# A nanobody against a Bradyrhizobium DUF6894 protein

The starting design is a 119-residue nanobody that lays CDR3 along a helix of the target and CDR2 across neighboring strands and loops. The target is a DUF6894 domain-containing protein from Bradyrhizobium, possibly just one domain of it. Nobody has measured these affinities; structures and outcomes alike are predictions.

Target: MSRYFFHVVGGDREYRDDNGLRFDSSQDAAAHAAKIAAELAQDGDQYRGFAVVVTDEDDRELKRVFVKLTEASS

Starting design: QVQLVESGGGLVQPGGSLRLSCAASGSTSNIYAEGWYRQAPGEQRESVASMFRFGLIVYADSVKGRFTISRDNAKNTVALQMNSLKPEDTAVYYCHALVLTSRSVTKYWGQGTQVTVSS

The two are predicted to dock like this:
């Protein structure tokens, strides 16, 4: 069980998560990042170009999930 | 679990101001982002403003320069200051919170507060 952090990048800025959450695997943390990115995509095009970045405790980037601004079935 | 309660809605003239407030209770330490949505009759719900716990603030283009989101940590509340209000800002405004635990990514909603901008 390791701690993973869910940072957001966008607008040429990086916004770092200092809290993080513990997961049994990096795959579980990556799945959370995908869910976060999906929620931001539903919010609208103000998140254009944003991504959710997962790092471990050593600040190693494990996953970068871009916010995909698709028009969901409206 | 997180519970959200909005207040501050009402009737205001065009050009006027209102301040909405959202009180959060329950397991609030897990809030990753919080903010405001609105929905006008017959329209899709739209995000208006969001504030992440690490300092990112994002606004819809239609409200930039007129609306300001802020947080009062002592009261565990989030506010939306709405200035230069227009008839098209008329909507039900919902507070929301995005909550992260190791088991879930969940969005919570308040009951909504009506804002009406009319002469």
């Amino acid at each position: 069980m390791s701690r993973y952090f869910f940072h957001v990048v966008g607008g040429d800025r990086e916004y770092r998560d200092d809290n993080g959450l513990r997961f049994d695997s990096s795959q579980d943390a990556a799945a959370h990042a995908a869910k976060i990115a999906a929620e931001l995509a539903q919010d609208g095009d103000q998140y254009r170009g944003f991504a959710v970045v997962v790092t471990d405790e050593d600040d190693r980037e494990l996953k970068r999930v871009f916010v995909k601004l698709t028009e969901a079935s409206s | 679990q997180v519970q959200l309660v909005e207040s501050g809605g009402g009737l205001v003239q065009p050009g006027g101001s209102l301040r909405l407030s959202c009180a959060a209770s329950g397991s609030t330490s897990n809030i990753y982002a919080e903010g405001w949505y609105r929905q006008a009759p017959g329209e899709q719900r739209e995000s208006v403003a969001s504030m992440f716990r690490f300092g990112l603030i994002v606004y819809a283009d239609s409200v930039k320069g007129r609306f300001t989101i802020s947080r009062d940590n002592a009261k565990n509340t989030v506010a939306l200051q709405m200035n230069s209000l227009k008839p098209e800002d008329t909507a039900v405004y919902y507070c929301h919170a995005l909550v992260l635990t190791s088991r879930s990514v969940t969005k919570y909603w308040g009951q909504g507060t009506q804002v009406t901008v009319s002469s």

Numbering is sequential along each chain, with no antibody scheme applied. The binder's Leu100 and Val105 rest against the helix, and its Lys107 pairs with the target's Glu39 and Asp43. In CDR1, Tyr32 hydrogen-bonds to the backbone of target Phe6 and touches Ile36, while Phe54 in CDR2 covers target Val8, Tyr15, Arg16 and Asp17. Each candidate is built on, and compared with, the best so far, which I call the working design.

## Around the rim

Predicted affinity after changing binder valine 58 to isoleucine and serine 104 to glutamate is about the same. The longer Ile58 keeps target Gln46 and Tyr47 and also reaches Phe50, while Glu104 loses serine's backbone hydrogen bond to target His32. These effects may cancel, or both may be minor. Neither change is kept.

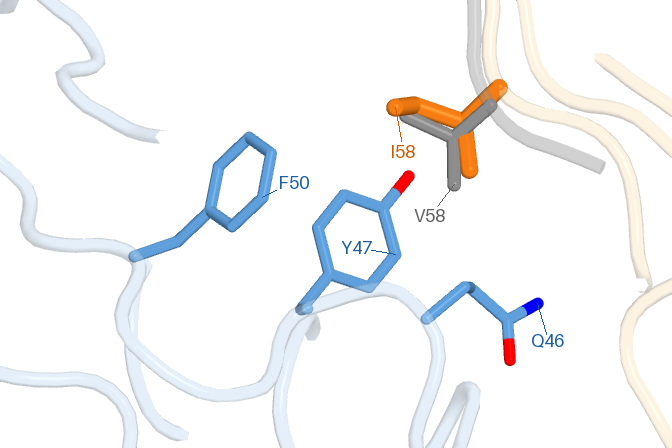
Valine 58 to isoleucine beside target Gln46, Tyr47 and Phe50, with the old side chain gray, the new one orange and target residues blue. Only one of the repeated predictions is pictured each time, with dashes for its possible hydrogen bonds; the discussion ignores those that don't recur across predictions.

With asparagine 30 to glycine in CDR1 and isoleucine 57 to arginine in CDR2, the modelled association seems to improve. Neither position holds a steady contact before or after, so the interface offers no explanation. Both changes enter the working design.

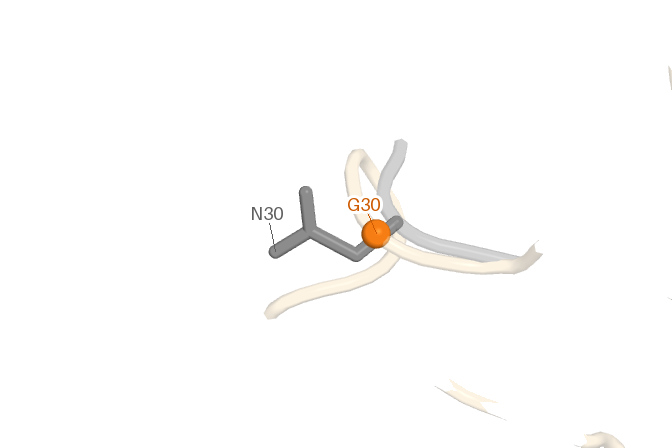
Asparagine 30 to glycine, with no target residue near enough to draw.

## CDR3, the helix and the adjoining strands

Changing glutamate 34 to methionine and lysine 107 to arginine seems to help predicted binding. Arg107 keeps the salt bridges to target Glu39 and Asp43 and adds a hydrogen bond to the Glu39 backbone, as its broad guanidinium group is well suited to do. Position 34 in CDR1 makes no steady contact either way, although removing an acid could matter when the target presents an acidic patch. The credit can't be divided, and both are carried forward.

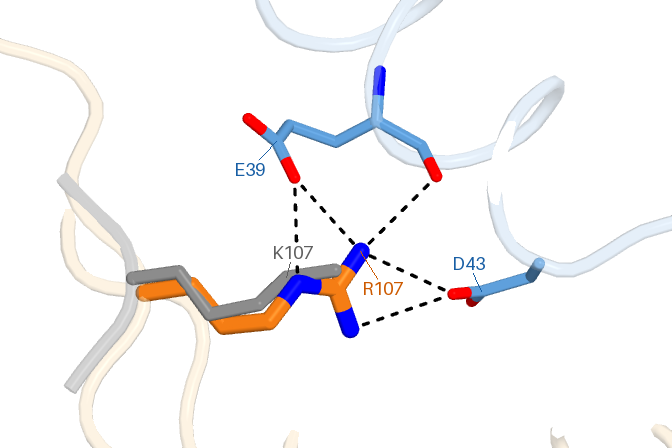
Lysine 107 to arginine, with target Glu39 and Asp43.

Adding leucine 56 to tryptophan and arginine 107 to glutamine should, by prediction, make binding much weaker. The complex has no reliable pose, so the new contacts are unknown. Leu56 had fitted against target Val8, Tyr15 and Phe50, where an indole may be too bulky, and neutral glutamine cannot form salt bridges. The candidate is dropped.

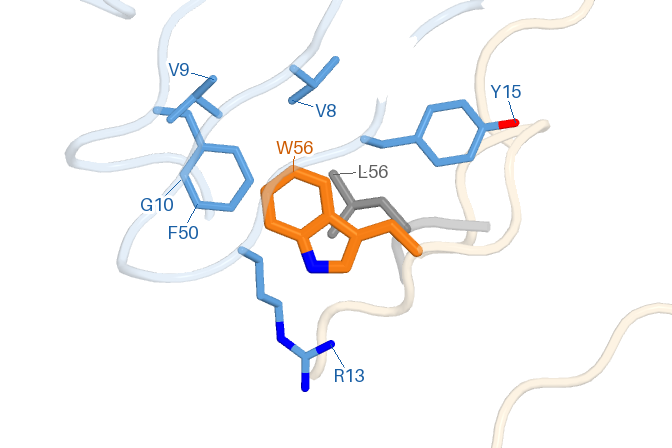
Leucine 56 to tryptophan, near target Val8, Tyr15 and Phe50.

Changing binder tyrosine 32 to arginine and leucine 100 to phenylalanine badly hurts computed binding. Again the placement is uncertain. Both original residues lean on target Ile36, with Leu100 also touching Leu21. A charge and a rigid ring could each upset that greasy patch, and neither is kept.

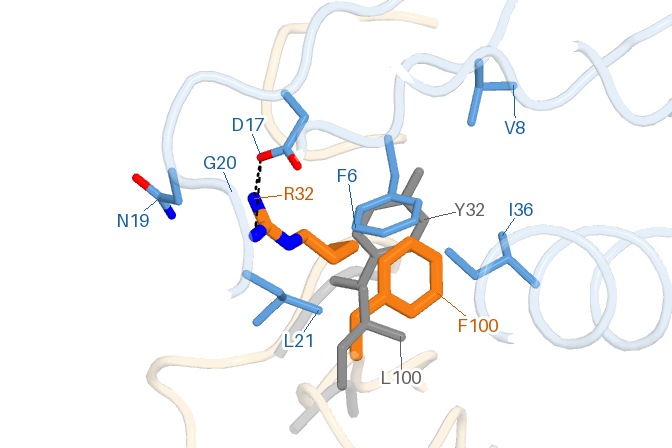
Tyrosine 32 to arginine and leucine 100 to phenylalanine, near target Phe6, Leu21 and Ile36.

The candidate with leucine 100 to asparagine and arginine 107 back to lysine is predicted to be strongly affinity-reducing, and is set aside. Asn100 hydrogen-bonds to target His32 and still touches Ile36, but gives up Leu21. Lys107 keeps the salt bridges without the backbone bond. Other contacts shift too, including loss of the bond from binder Ser104 to the helix. Since lysine served in the starting design, I suspect the polar amide on a hydrophobic patch, though it isn't tested alone.

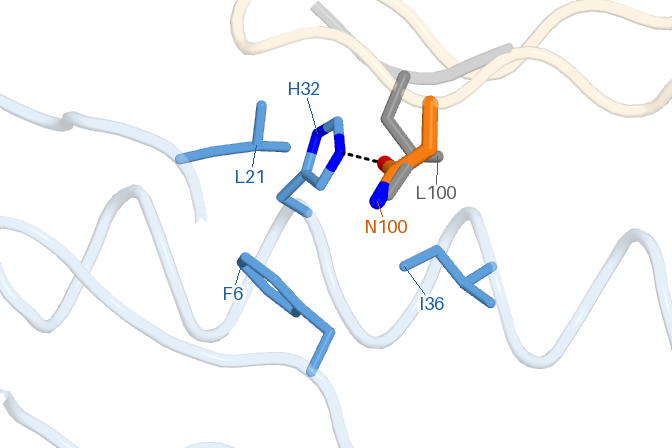
Leucine 100 to asparagine, with target Phe6, Leu21, His32 and Ile36.

Computed affinity after changing arginine 103 to leucine is essentially unchanged. Both side chains only graze target His32, so this CDR3 charge appears dispensable. The working design keeps arginine.

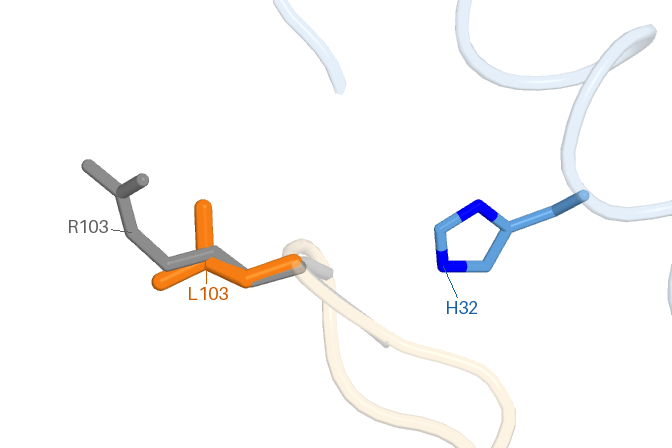
Arginine 103 to leucine, beside target His32.

With arginine 53 to serine and arginine 107 to phenylalanine, the predicted association deteriorates sharply. In CDR2, Ser53 loses the salt bridge to target Asp17 and the contact with Asn19. Phe107 merely brushes Glu39, and the binder's framework Tyr37 stops packing against Asp43. Charge pairing disappears at separate sites, so this discarded candidate alone can't say which matters.

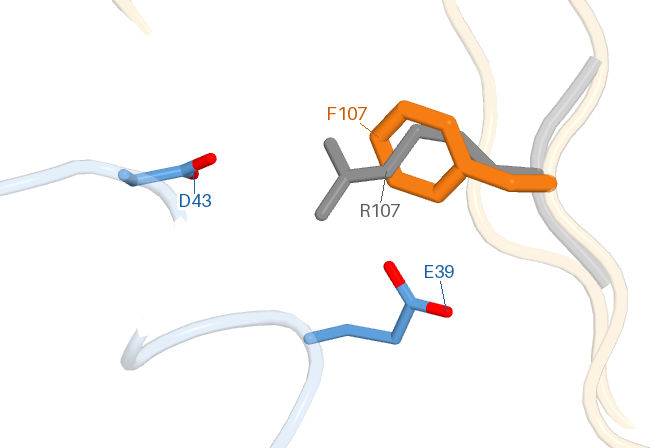
Arginine 107 to phenylalanine, with target Glu39 and Asp43.

## CDR1 and its CDR3 neighbors

The alanine 33 to methionine change seems to help in the prediction. Alanine has no steady contact, whereas methionine just reaches target Leu40 and Asp43; meanwhile binder Leu56 slips off Phe50. The flexible side chain may fill spare room beside the helix, though such light contact is a thin explanation. This gain belongs to a single change, and Met33 joins the working design.

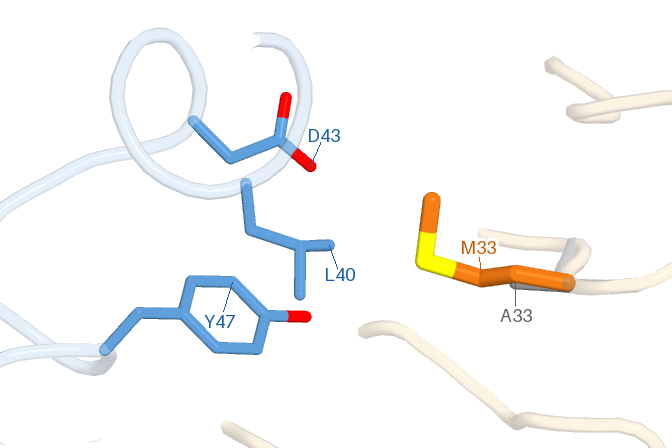
Alanine 33 to methionine, with target Leu40, Asp43 and Tyr47.

Adding tyrosine 32 to histidine and arginine 107 to aspartate to the binder is expected to make binding far weaker. No dependable pose emerges. Aspartate would put a negative charge opposite target Glu39 and Asp43, and histidine is probably too short to reproduce tyrosine's bond to the Phe6 backbone. Both are discarded.

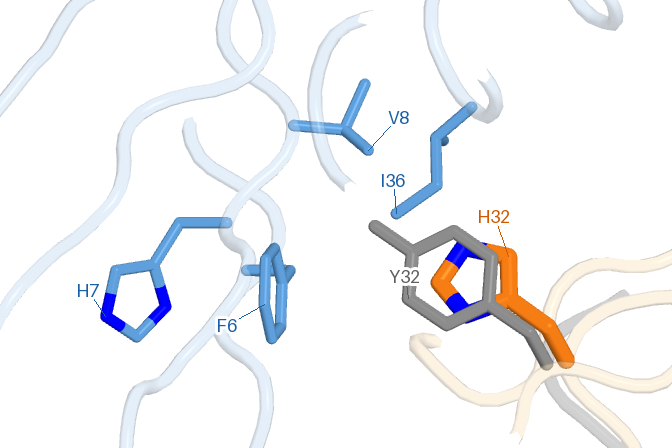
Binder tyrosine 32 to histidine, near target Phe6, His7, Val8 and Ile36.

The serine 104 to tyrosine change is neutral for predicted binding. The backbone hydrogen bond to target His32 gives way to a glancing contact, as it did with glutamate, suggesting that this bond contributes little. Serine stays.

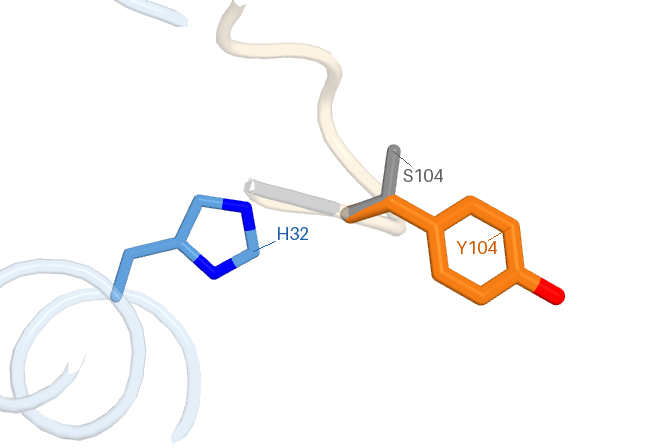
Serine 104 to tyrosine, beside target His32.

Binder tyrosine 32 to tryptophan with arginine 107 to tyrosine comes out as strongly affinity-reducing in the prediction, and is not kept. Trp32 lies against target Val8, Ile36 and Leu40 but loses Phe6 and its backbone bond. Tyr107 touches both acids and hydrogen-bonds to Asp43, and binder Leu56 regains Phe50. The interface looks well packed, but packing apparently cannot replace the lost polar interactions.

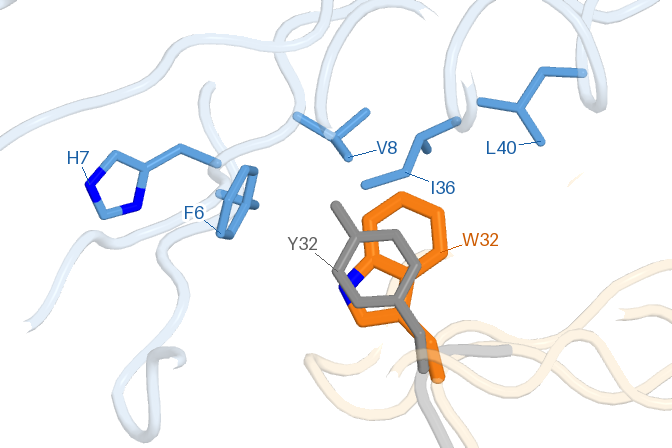
Tyrosine 32 to tryptophan, with target Phe6, Val8, Ile36 and Leu40.

## The CDR2 face and the CDR3 tip

Modelled affinity after leucine 56 to methionine and threonine 101 to glutamine stays about level. Met56 keeps target Val8 and Tyr15 and reaches Phe50. Gln101 preserves the backbone bond to target His32, while binder Val105 loses Ile36. A flexible side chain of roughly leucine's size seems acceptable at 56, but the working design stays as it is.

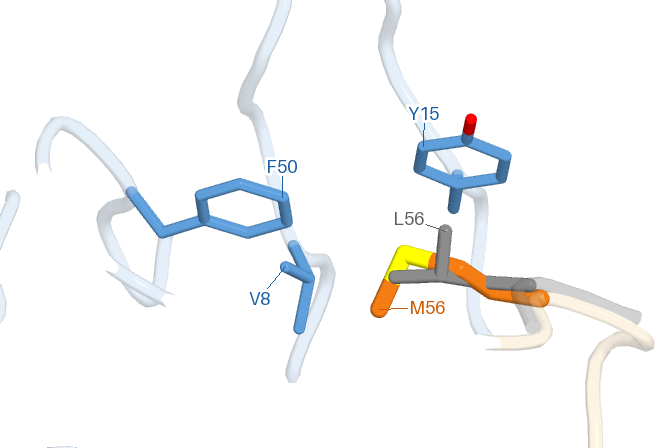
Leucine 56 to methionine, with target Val8, Tyr15 and Phe50.

With binder tyrosine 32 to arginine and leucine 56 to phenylalanine, the computed association deteriorates severely. The candidate cannot be placed with confidence and is dropped. Arg32 has now accompanied the same result with different partners, which casts suspicion on it, although a ring at 56 might also crowd target Val8 and Tyr15.

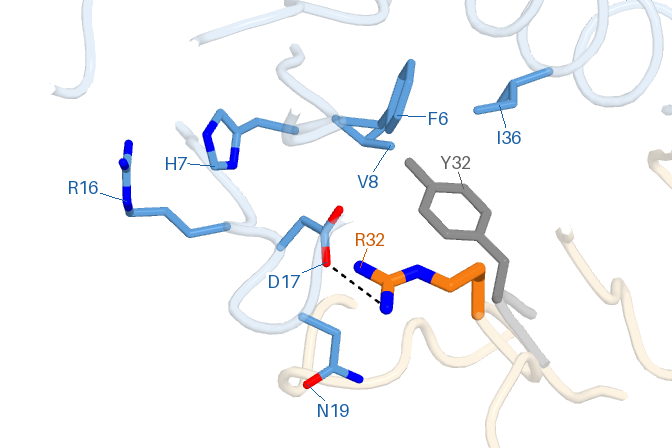
Tyrosine 32 to arginine, near target Phe6, Val8, Asp17 and Ile36.

The arginine 103 to valine change seems to do nothing to predicted binding, and is not adopted. Like leucine, valine only skims target His32, which fits a position with little role at the interface.

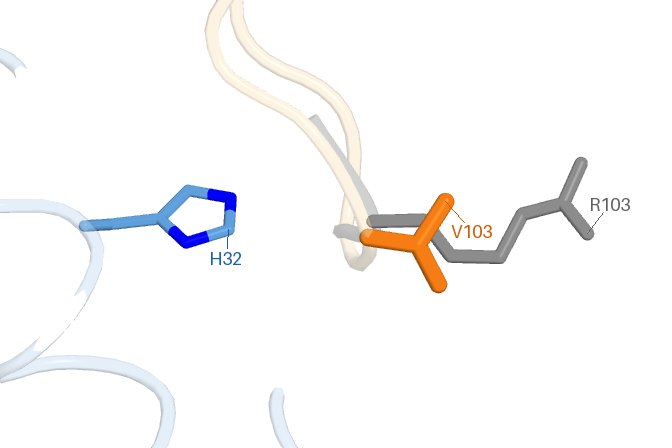
Arginine 103 to valine, beside target His32.

Adding phenylalanine 54 to isoleucine and leucine 98 to glutamate should make modelled binding much weaker. There is no trustworthy pose to inspect. Isoleucine lacks the flat ring that covered target Val8 through to Asp17, and Leu98 in CDR3 had rested on target Glu39, which would likely repel another glutamate. Neither is kept.

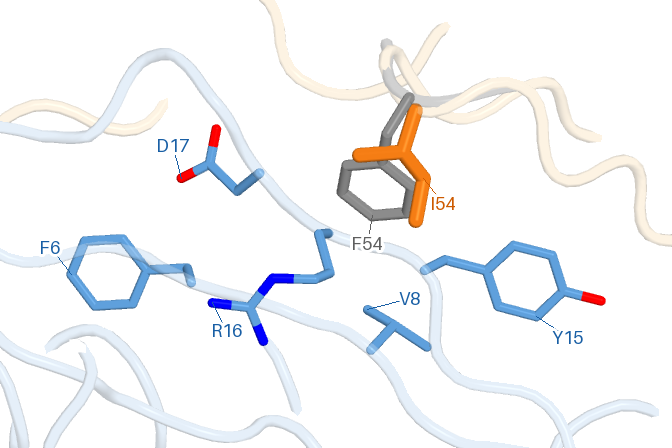
Phenylalanine 54 to isoleucine, laid onto the earlier design's pose, with target Phe6, Val8, Tyr15, Arg16 and Asp17.

Changing binder tyrosine 32 to isoleucine and phenylalanine 54 to tryptophan greatly hurts predicted binding, so both are dropped. Ile32 loses the Phe6 bond and only grazes target Tyr15 and Ile36. Trp54 finds no steady contact, and binder Leu56 leaves Val8. Binder Ser102 picks up target Phe23, evidently too little to compensate. The strand-side patch may need a close match in shape as well as hydrophobicity.

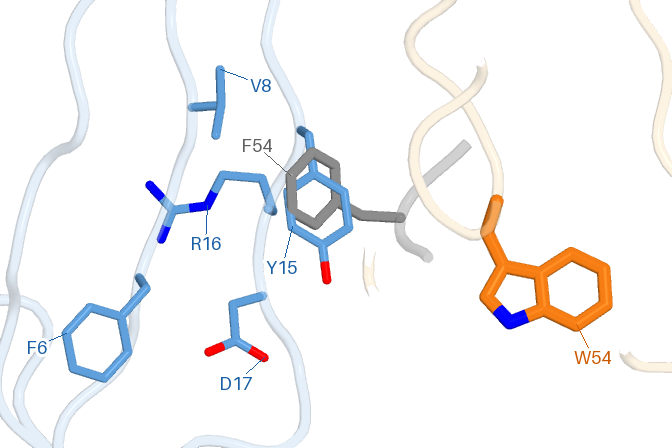
Phenylalanine 54 to tryptophan, near target Phe6, Val8, Tyr15, Arg16 and Asp17.

Arginine 53 to serine with tyrosine 59 to phenylalanine is classed as affinity-neutral by prediction, and is not adopted. Ser53 again gives up target Asp17 and Asn19, while either ring at 59 just brushes Gln46. That salt bridge therefore looks expendable, which points to Phe107 as the main cause of the earlier drop involving Ser53.

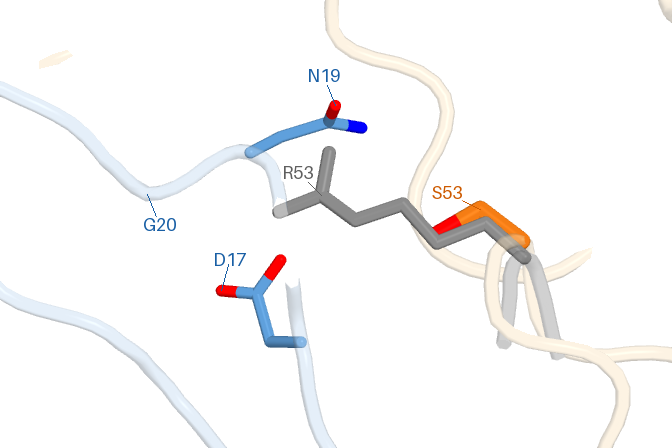
Arginine 53 to serine, near target Asp17, Asn19 and Gly20.

## The whole interface

The best design carries Gly30, Met33, Met34, Arg57 and Arg107. It is predicted to bind far better than the start, with a confidently modelled interface.

Best design: QVQLVESGGGLVQPGGSLRLSCAASGSTSGIYMMGWYRQAPGEQRESVASMFRFGLRVYADSVKGRFTISRDNAKNTVALQMNSLKPEDTAVYYCHALVLTSRSVTRYWGQGTQVTVSS

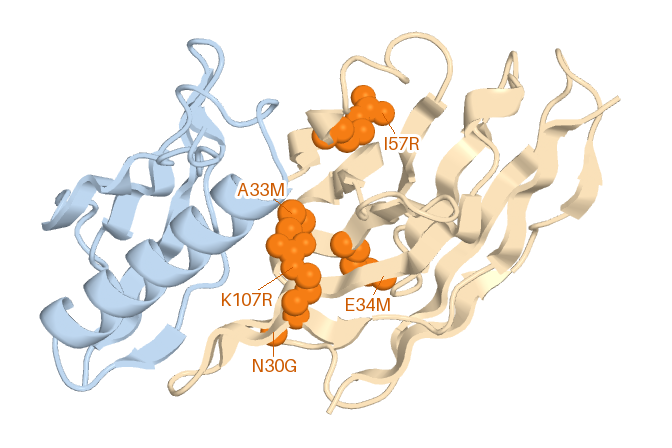
The final complex, with the target pale blue, the binder pale orange and side chains that differ from the start as orange spheres.

The predictions favor a positive charge at binder position 107, probably best as arginine, facing target Glu39 and Asp43. They favor tyrosine at binder position 32, combining packing with a bond to the target's Phe6 backbone. Leu100 appears to suit target Leu21 and Ile36, while Phe54 and a leucine or methionine at 56 suit Val8 and Tyr15. Evidence for these positions comes from paired changes, so their individual weights are uncertain. Methionine at 33 helps on its own, whereas 53, 103 and 104 look tolerant.

Within this pose, the predictions argue against acids facing the acidic end of the helix, neutral residues at 107, polar side chains at 100, bulkier rings at 54 or 56, and replacing Tyr32.